The target was a DUF4232 domain-containing protein from Longispora, or possibly one domain of it. Its modelled binding site combined strand residues with neighbouring loops and the amino terminus. A 70-residue minibinder met this surface mainly through four strands.

Target sequence: MLVGAFYACSDPSSPKKTGAVKTTASTPDAVPSTASPSAPAPSGTPSPVPGQGAVTPCTDDEISVTVRTDRDPVPSAAFLRIFIKIKNTSARTCSRDLGADAQEAQIKQGEKRIWSSDDCNALHGTNVVSLAPNTDGQEFFTDWNTTSSSPSTCKEGRALVEQGSYQVFGRLGTKMSAPANFRVS

Starting binder: KLYTLDDLKKILKKLKKISNGEAELEQLSKDYMVVYGRVKASDGNYYYVYFIFKKKGDKWKLFREEVNKE

The two are predicted to dock like this:
């Protein structure tokens, strides 16, 4: 099943799901060797060349994560495409893991967890990329088949969700989007 | 028309032929089954094609067809 995987939508310069640095042994967001902003005591004239210099990880405040759906409502037993857009909203180049391990779509109804793209058949991997400042962002998608899920409930234990109103969230690492509302009909 | 599981497997086989093996038969829930595949259309784009079946007794009835551009 291809549901629960995220695919890059359109930008050939965008990061793709390719092997980069893994966590624990390999995450570049743990490379703070140049992370400290210098106190500029003597210098009033450093002119960094844009896009050059050491790349440190983007903070959550430097990243925008937004989510949208391809339609509203989605008929029961049909497929809903969920888009997650990731944008560096800062003025500096910074790095961020955009791989499958870092991304998640979550569907909730009130406080009730309904489905996650990390349940069952989830893709794994890291893809640490440098993000240029103030771009239009990069968009990824995953498809949802209107069934509930849990970490232990895959194909045989799923049920079609009831008609009604739901919310979807996008996650990149520790950053969560605002919800997007949609209906199942 | 009502389909047996063997009928669904035949549909899967046909879909595998036109999708270069990128097709699956999957049970969505107790009451729903899907046969789907990734197909290159004449416009050069790839599409996901879904045939969704609803359980009727011990057989299945075509419930919905969907096509979504990749």
């Amino acid at each position: 099943m291809l549901v629960g995987a995220f695919y890059a939508c359109s930008d050939p310069s965008s990061p793709k799901k390719t092997g980069a640095v893994k966590t624990t042994a390999s995450t570049p967001d743990a490379v703070p060797s140049t992370a400290s902003p210098s106190a500029p005591a003597p210098s009033g004239t450093p002119s960094p060349v844009p896009g050059q210099g050491a790349v440190t990880p983007c903070t959550d405040d430097e990243i925008s994560v937004t989510v949208r759906t391809d339609r509203d409502p989605v008929p029961s037993a049909a497929f809903l495409r969920i888009f997650i857009k990731i944008k560096n909203t800062s003025a500096r180049t910074c790095s961020r893991d955009l791989g499958a391990d870092a991304q998640e779509a979550q569907i909730k109804q009130g406080e009730k967890r309904i489905w996650s793209s990390d349940d069952c058949n989830a893709l794994h991997g890291t893809n640490v990329v440098s993000l240029a400042p103030n771009t239009d962002g990069q968009e990824f998608f995953t498809d949802w088949n209107t069934t509930s899920s849990s970490p232990s409930t895959c194909k045989e234990g799923r049920a079609l969700v009831e008609q009604g109103s739901y919310q979807v969230f996008g996650r990149l690492g520790t950053k969560m989007s605002a919800p997007a509302n949609f209906r199942v009909s | 028309k009502l389909y047996t599981l063997d009928d669904l497997k035949k549909i899967l086989k046909k879909l595998k032929k036109i999708s270069n093996g990128e097709a699956e038969l999957e049970q969505l829930s107790k009451d729903y089954m899907v046969v789907y595949g990734r197909v290159k259309a004449s416009d050069g784009n790839y599409y996901y094609v879904y045939f969704i079946f609803k359980k009727k007794g011990d057989k299945w009835k075509l419930f919905r067809e969907e096509v979504n551009k990749e």

All structures and binding effects were computed by a model rather than measured. Each design was made from, and compared with, the best so far, called the reference.

The first design carried Y32S in binder strand 2, where tyrosine packed against target Ala77 and Leu160. The predicted call was weaker binding. No reliable pose emerged, perhaps because serine was too small and polar to cover these nonpolar loop residues.

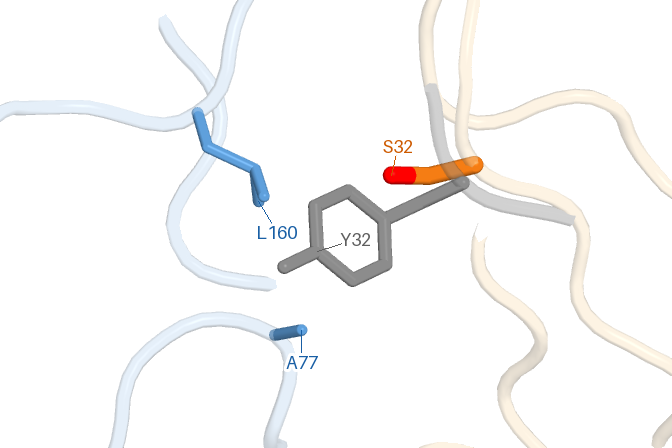
Y32S overlaid on the reference pose near target Ala77 and Leu160, with the old side chain gray, the new one orange and target residues blue. Dashes in these pictures mark polar contacts in a single prediction; a bond that most other predictions lack is treated as absent in the text.

The next design combined F63H, R64N, E66D and E70Q, in and just beyond strand 4. Phe63 had touched target Ala77, Arg64 the target's Pro75–Ala78 stretch, Glu66 target Arg71 and Ala78, and Glu70 target Phe141. Relative to the reference, predicted affinity fell. The pose was uncertain; shorter side chains may have fallen short of their partners, but no substitution could be singled out.

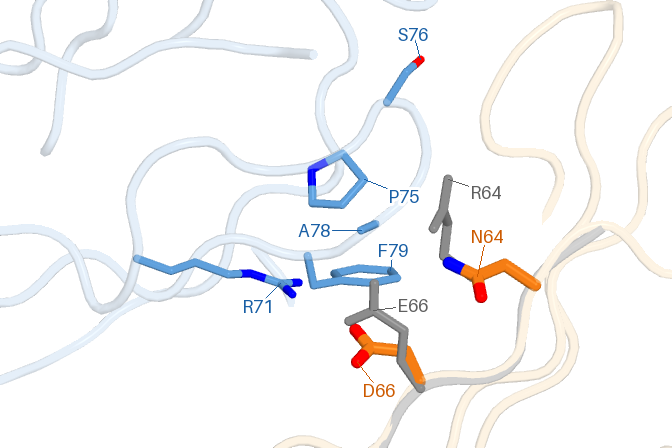
E66D and R64N overlaid on the reference pose near target Arg71, Ser76 and Ala78.

Y50R replaced a strand 3 tyrosine that lay against target Phe79. By the model's reckoning, this variant was a stronger binder, and it became the reference. Arginine kept the Phe79 contact and formed a salt bridge with target Asp143, while in the shifted pose binder Glu66 hydrogen-bonded to the Phe79 backbone. Arginine probably suited this spot because its long stem could pack while its tip paired with an acid.

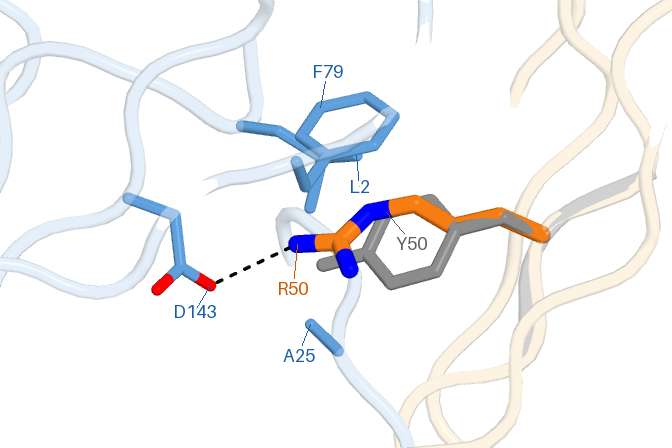
Y50R near target Phe79 and Asp143, with the old binder overlaid on the new pose.

E22M, Y48W, N68Q and E70Q were then introduced together. Loop residue Glu22 had no stable partner, Tyr48 in strand 3 rested on target Leu2, and Asn68 and Glu70 grazed target Arg81 and Thr24, respectively. This variant was expected to bind far more tightly, and all four substitutions joined the reference. Met22 and Trp48 packed on target Tyr7, with Trp48 retaining Leu2. Gln68 hydrogen-bonded to target Asp70 and lay against Arg81, while Gln70 met target Phe141. As the pose shifted, binder Glu24 reached target Leu2, and binder Glu26 and Arg64 gained hydrogen bonds to target Asn145 and the Ala77 backbone, respectively. Added nonpolar surface and longer polar reach plausibly helped, though individual contributions were unresolved.

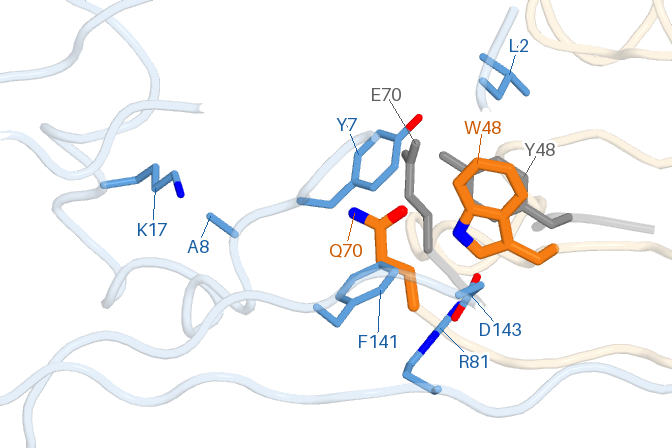
Y48W and E70Q with target Leu2, Tyr7 and Phe141.

L25M altered a strand 1 residue with no lasting target contact. The predicted call was much weaker binding. Methionine found no partner either, but the pose moved and binder Glu24 left target Leu2, suggesting an indirect effect through the binder's own packing.

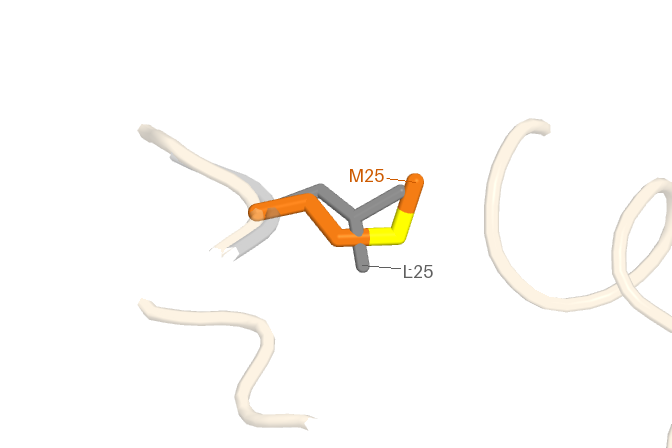
L25M, with the old binder overlaid on the new pose and no target residue close enough to draw.

F63E exchanged a strand 4 ring that now only brushed target Ser76 and Ala77. Against the reference, it sharply lowered predicted affinity. Glutamate made no stable contact, and the shifted binder lost Met22's packing on target Tyr7 and the hydrogen bonds from Arg64 and Glu66 to the target's Ala77 and Phe79 backbone. The ring may have helped position this strand.

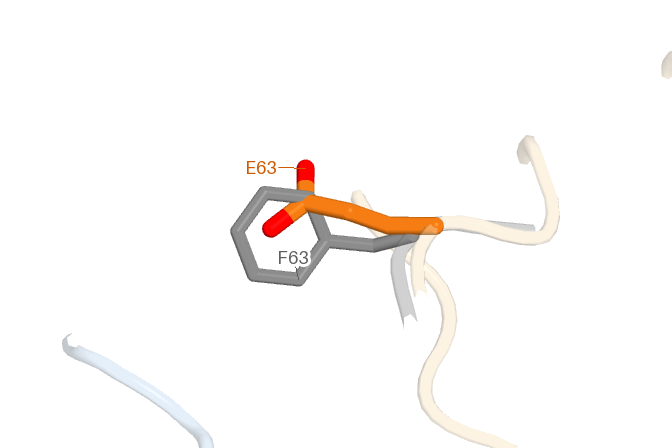
F63E, with the old binder overlaid on the new pose and no target residue close enough to draw.

M33V changed a strand 2 residue that did not consistently touch the target. The model judged the variant a far weaker binder. Valine also stayed clear, yet the pose shifted and binder Met22 and Glu24 lost target Tyr7 and Leu2. Direct contacts did not explain this.

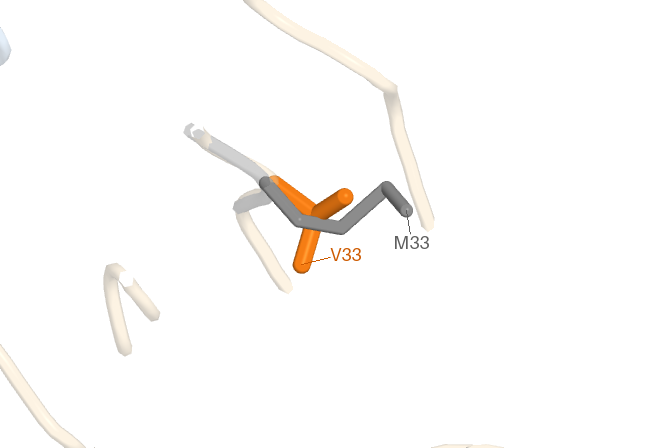
M33V, with no target residue close enough to draw.

Another design combined E24K, Q68M, K69R and Q70K. Glu24 had touched target Met1 and Leu2, Gln68 target Asp70 and Arg81, and Gln70 target Phe141, while Lys69's backbone bonded to target Arg81. The variant was expected to bind much less tightly. It had no dependable pose. Losing the Asp70 hydrogen bond and adding positive charge near Arg81 were both possible causes.

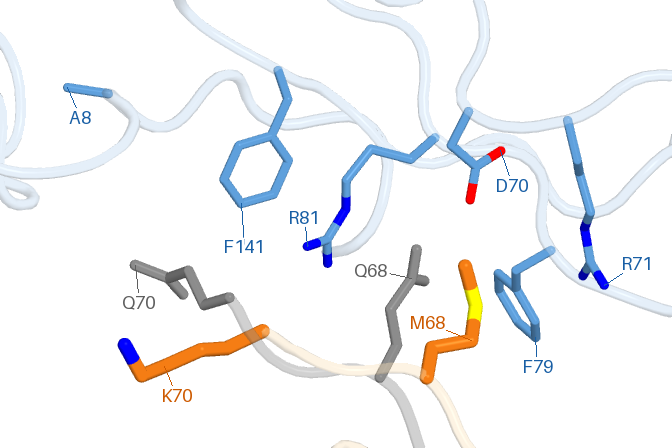
Q68M and Q70K with target Asp70, Arg81 and Phe141.

A23W, Y32V, Y36W and Q68R came next. Ala23 had skimmed target Leu2 and Tyr36 had packed against it; Tyr32 covered target Ala77 and Leu160, and Gln68 spanned target Asp70 and Arg81. The predicted call was far weaker binding, with no trustworthy pose. Crowding near Leu2, loss of the Tyr32 ring or repulsion from Arg81 could each have contributed.

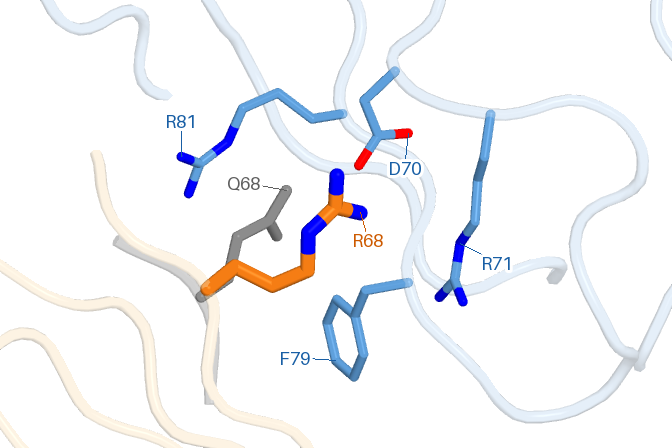
Q68R overlaid on the reference pose near target Asp70 and Arg81.

R38H replaced a strand 2 arginine that lightly touched target Tyr7. With the reference as baseline, predicted affinity dropped steeply. His38 and binder Met22 settled on target Pro15, and binder Phe63 on target Ala77, but Met22 left Tyr7 and binder Glu26 lost its bond to target Asn145. The new packing apparently did not compensate.

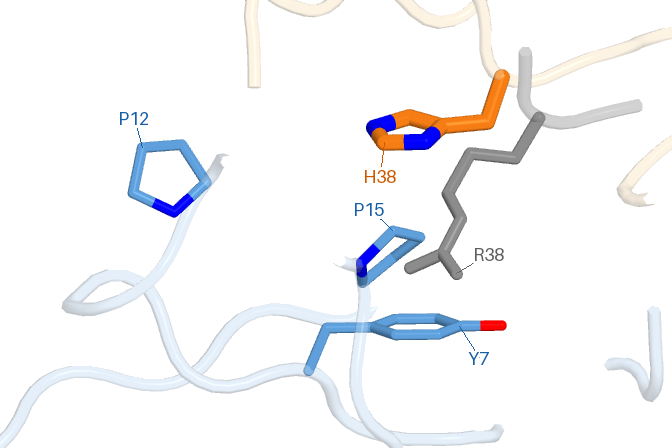
R38H with target Tyr7, Pro12 and Pro15.

Q70Y changed the binder's terminal residue, which rested on target Phe141. By the model's estimate, this was a much weaker binder. Tyrosine kept Phe141 and added target Pro12, but binder Met22 and Glu26 again lost target Tyr7 and Asn145. A local gain seemingly disturbed more useful contacts elsewhere.

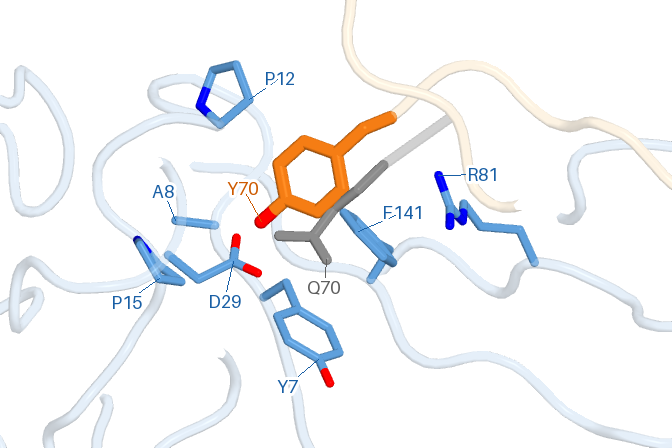
Q70Y with target Tyr7, Pro12 and Phe141.

R50H replaced the arginine that packed on target Phe79 and paired with Asp143, close to the target's like-charged Arg81. The variant was expected to bind far less tightly, and its pose was unresolved. Histidine, like the original tyrosine, probably lacked the combination of reach and charge needed for the salt bridge.

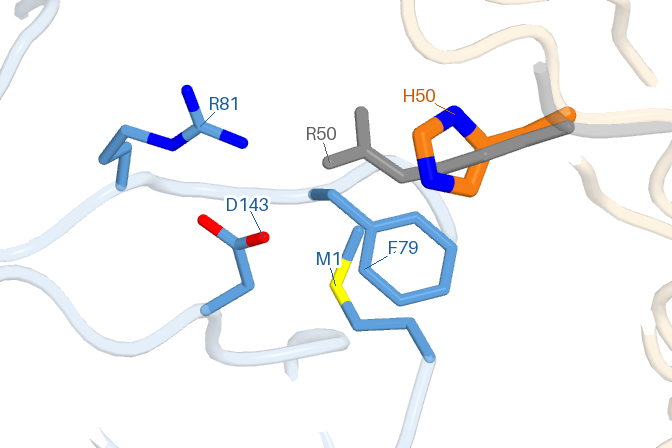
R50H with target Phe79, Arg81 and Asp143.

Q27E, I52A, R64N and E66N were combined. Gln27 had grazed target Arg158 and Ile52 had packed on target Phe79; Arg64 and Glu66 bonded to the target's loop backbone, and Glu66 also paired with target Arg71. The predicted call was much weaker binding. No convincing pose formed, possibly because several side chains addressing one loop were shortened at once.

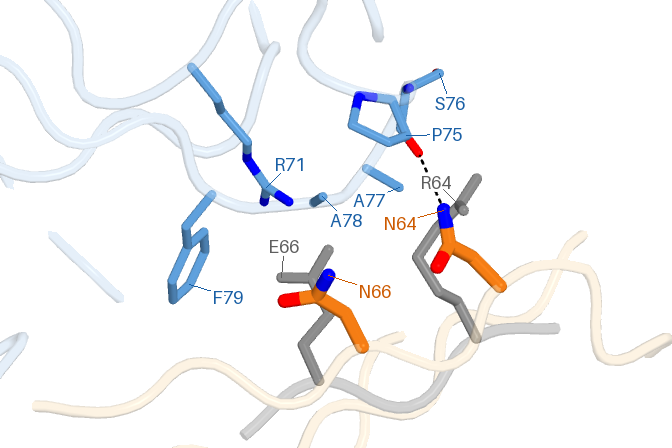
E66N and R64N with target Arg71, Ser76, Ala77 and Phe79.

E66D alone changed the strand 4 glutamate that contacted target Arg71, Ala78 and the Phe79 backbone. Predicted affinity fell far below the reference, and the binder could not be placed reliably. Since aspartate retained the charge while lacking one methylene, length appeared to matter too.

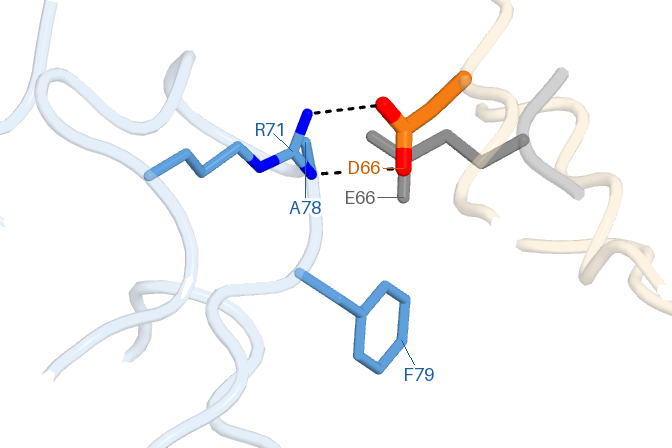
E66D with target Arg71, Ala78 and Phe79.

R38Q revisited the arginine at the edge of target Tyr7. The model rated it a far weaker binder. Glutamine only brushed target Pro15, and although binder Phe63 packed on target Ala77 in the shifted pose, Met22, Glu24 and Glu26 lost their respective holds on target Tyr7, Leu2 and Asn145. Together with R38H, this suggested that arginine supported the surrounding interface.

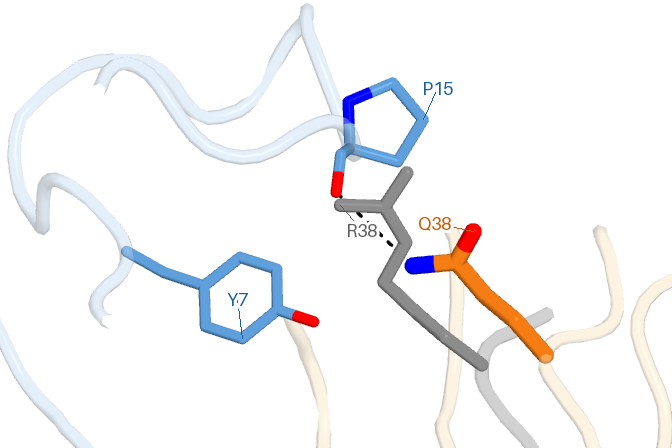
R38Q with target Tyr7 and Pro15.

E26D, Q27D, L28D and S29D placed consecutive aspartates in strand 1. Glu26 had hydrogen-bonded to target Asn145 and Leu28 had packed against it, while Gln27 and Ser29 skirted the target loop around Arg158. The variant was expected to bind much less tightly. Its pose was uncertain; clustered charge and aspartate's poor fit to strands may have unsettled this edge.

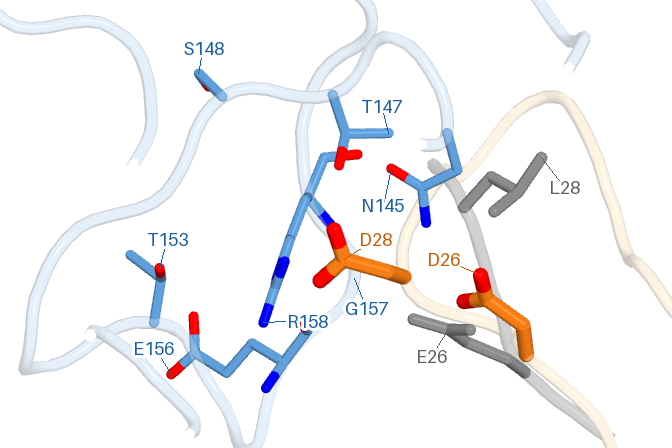
L28D and E26D overlaid on the reference pose near target Asn145, Thr147 and Arg158.

A23W, E26V, Y36T and R64W altered binder residues facing target Leu2 (Ala23 and Tyr36), Asn145 (Glu26) and the Ser76–Ala78 loop (Arg64). The predicted call was far weaker binding, without a credible pose. Lost hydrogen bonds or disrupted packing around Leu2 might have been responsible, but the effects were inseparable.

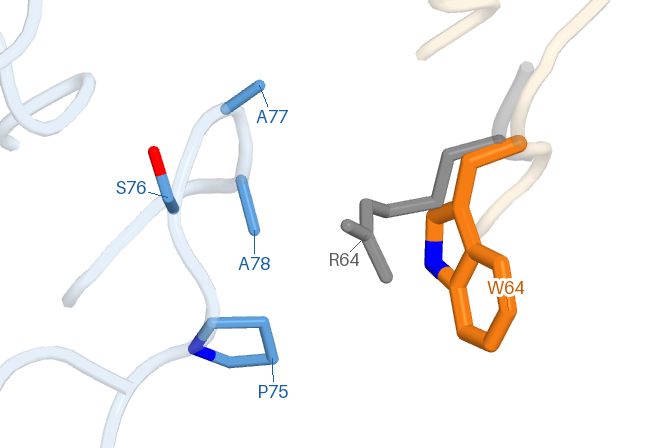
R64W overlaid on the reference pose near target Ser76, Ala77 and Ala78.

The best design overall carried E22M, Y48W, Y50R, N68Q and E70Q. It was predicted to bind far better than the starting design, with a confidently modelled interface.

Final binder: KLYTLDDLKKILKKLKKISNGMAELEQLSKDYMVVYGRVKASDGNYYWVRFIFKKKGDKWKLFREEVQKQ

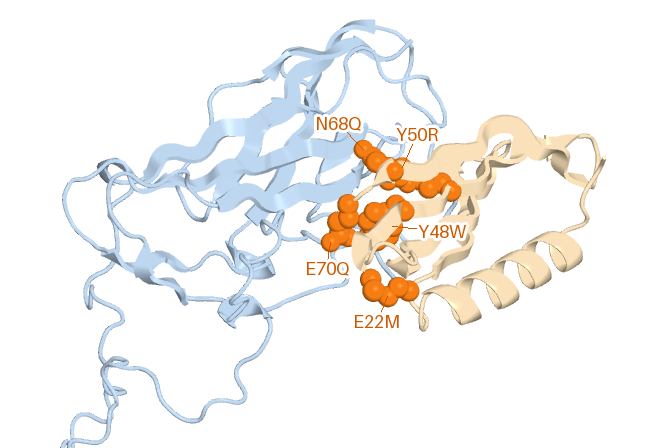
The final complex, with the target pale blue, the binder pale orange and side chains differing from the start shown as orange spheres.

The predictions favored long, charged side chains at two binder positions: Arg50 for target Phe79 and Asp143, and Glu66 for target Arg71 and the Phe79 backbone. They also favored aromatic Tyr32 over target Ala77 and Leu160. With less direct evidence, they supported nonpolar cover from binder Met22, Tyr36 and Trp48 around target Leu2 and Tyr7, and from Val34 and Ile52 on target Phe79. Hydrogen bonds from binder Glu26, Arg64 and Gln68 held the target's Asn145, Ser76–Ala77 backbone and Asp70, respectively, with Gln70 resting on target Phe141.

The predictions argued against shortening the charged anchors, clustering aspartates in strand 1, or gaining contacts with target Pro12 or Pro15 at the expense of Tyr7 and Asn145. They also favored keeping binder Leu25, Met33, Arg38 and Phe63, where substitution was costly despite little or no direct contact.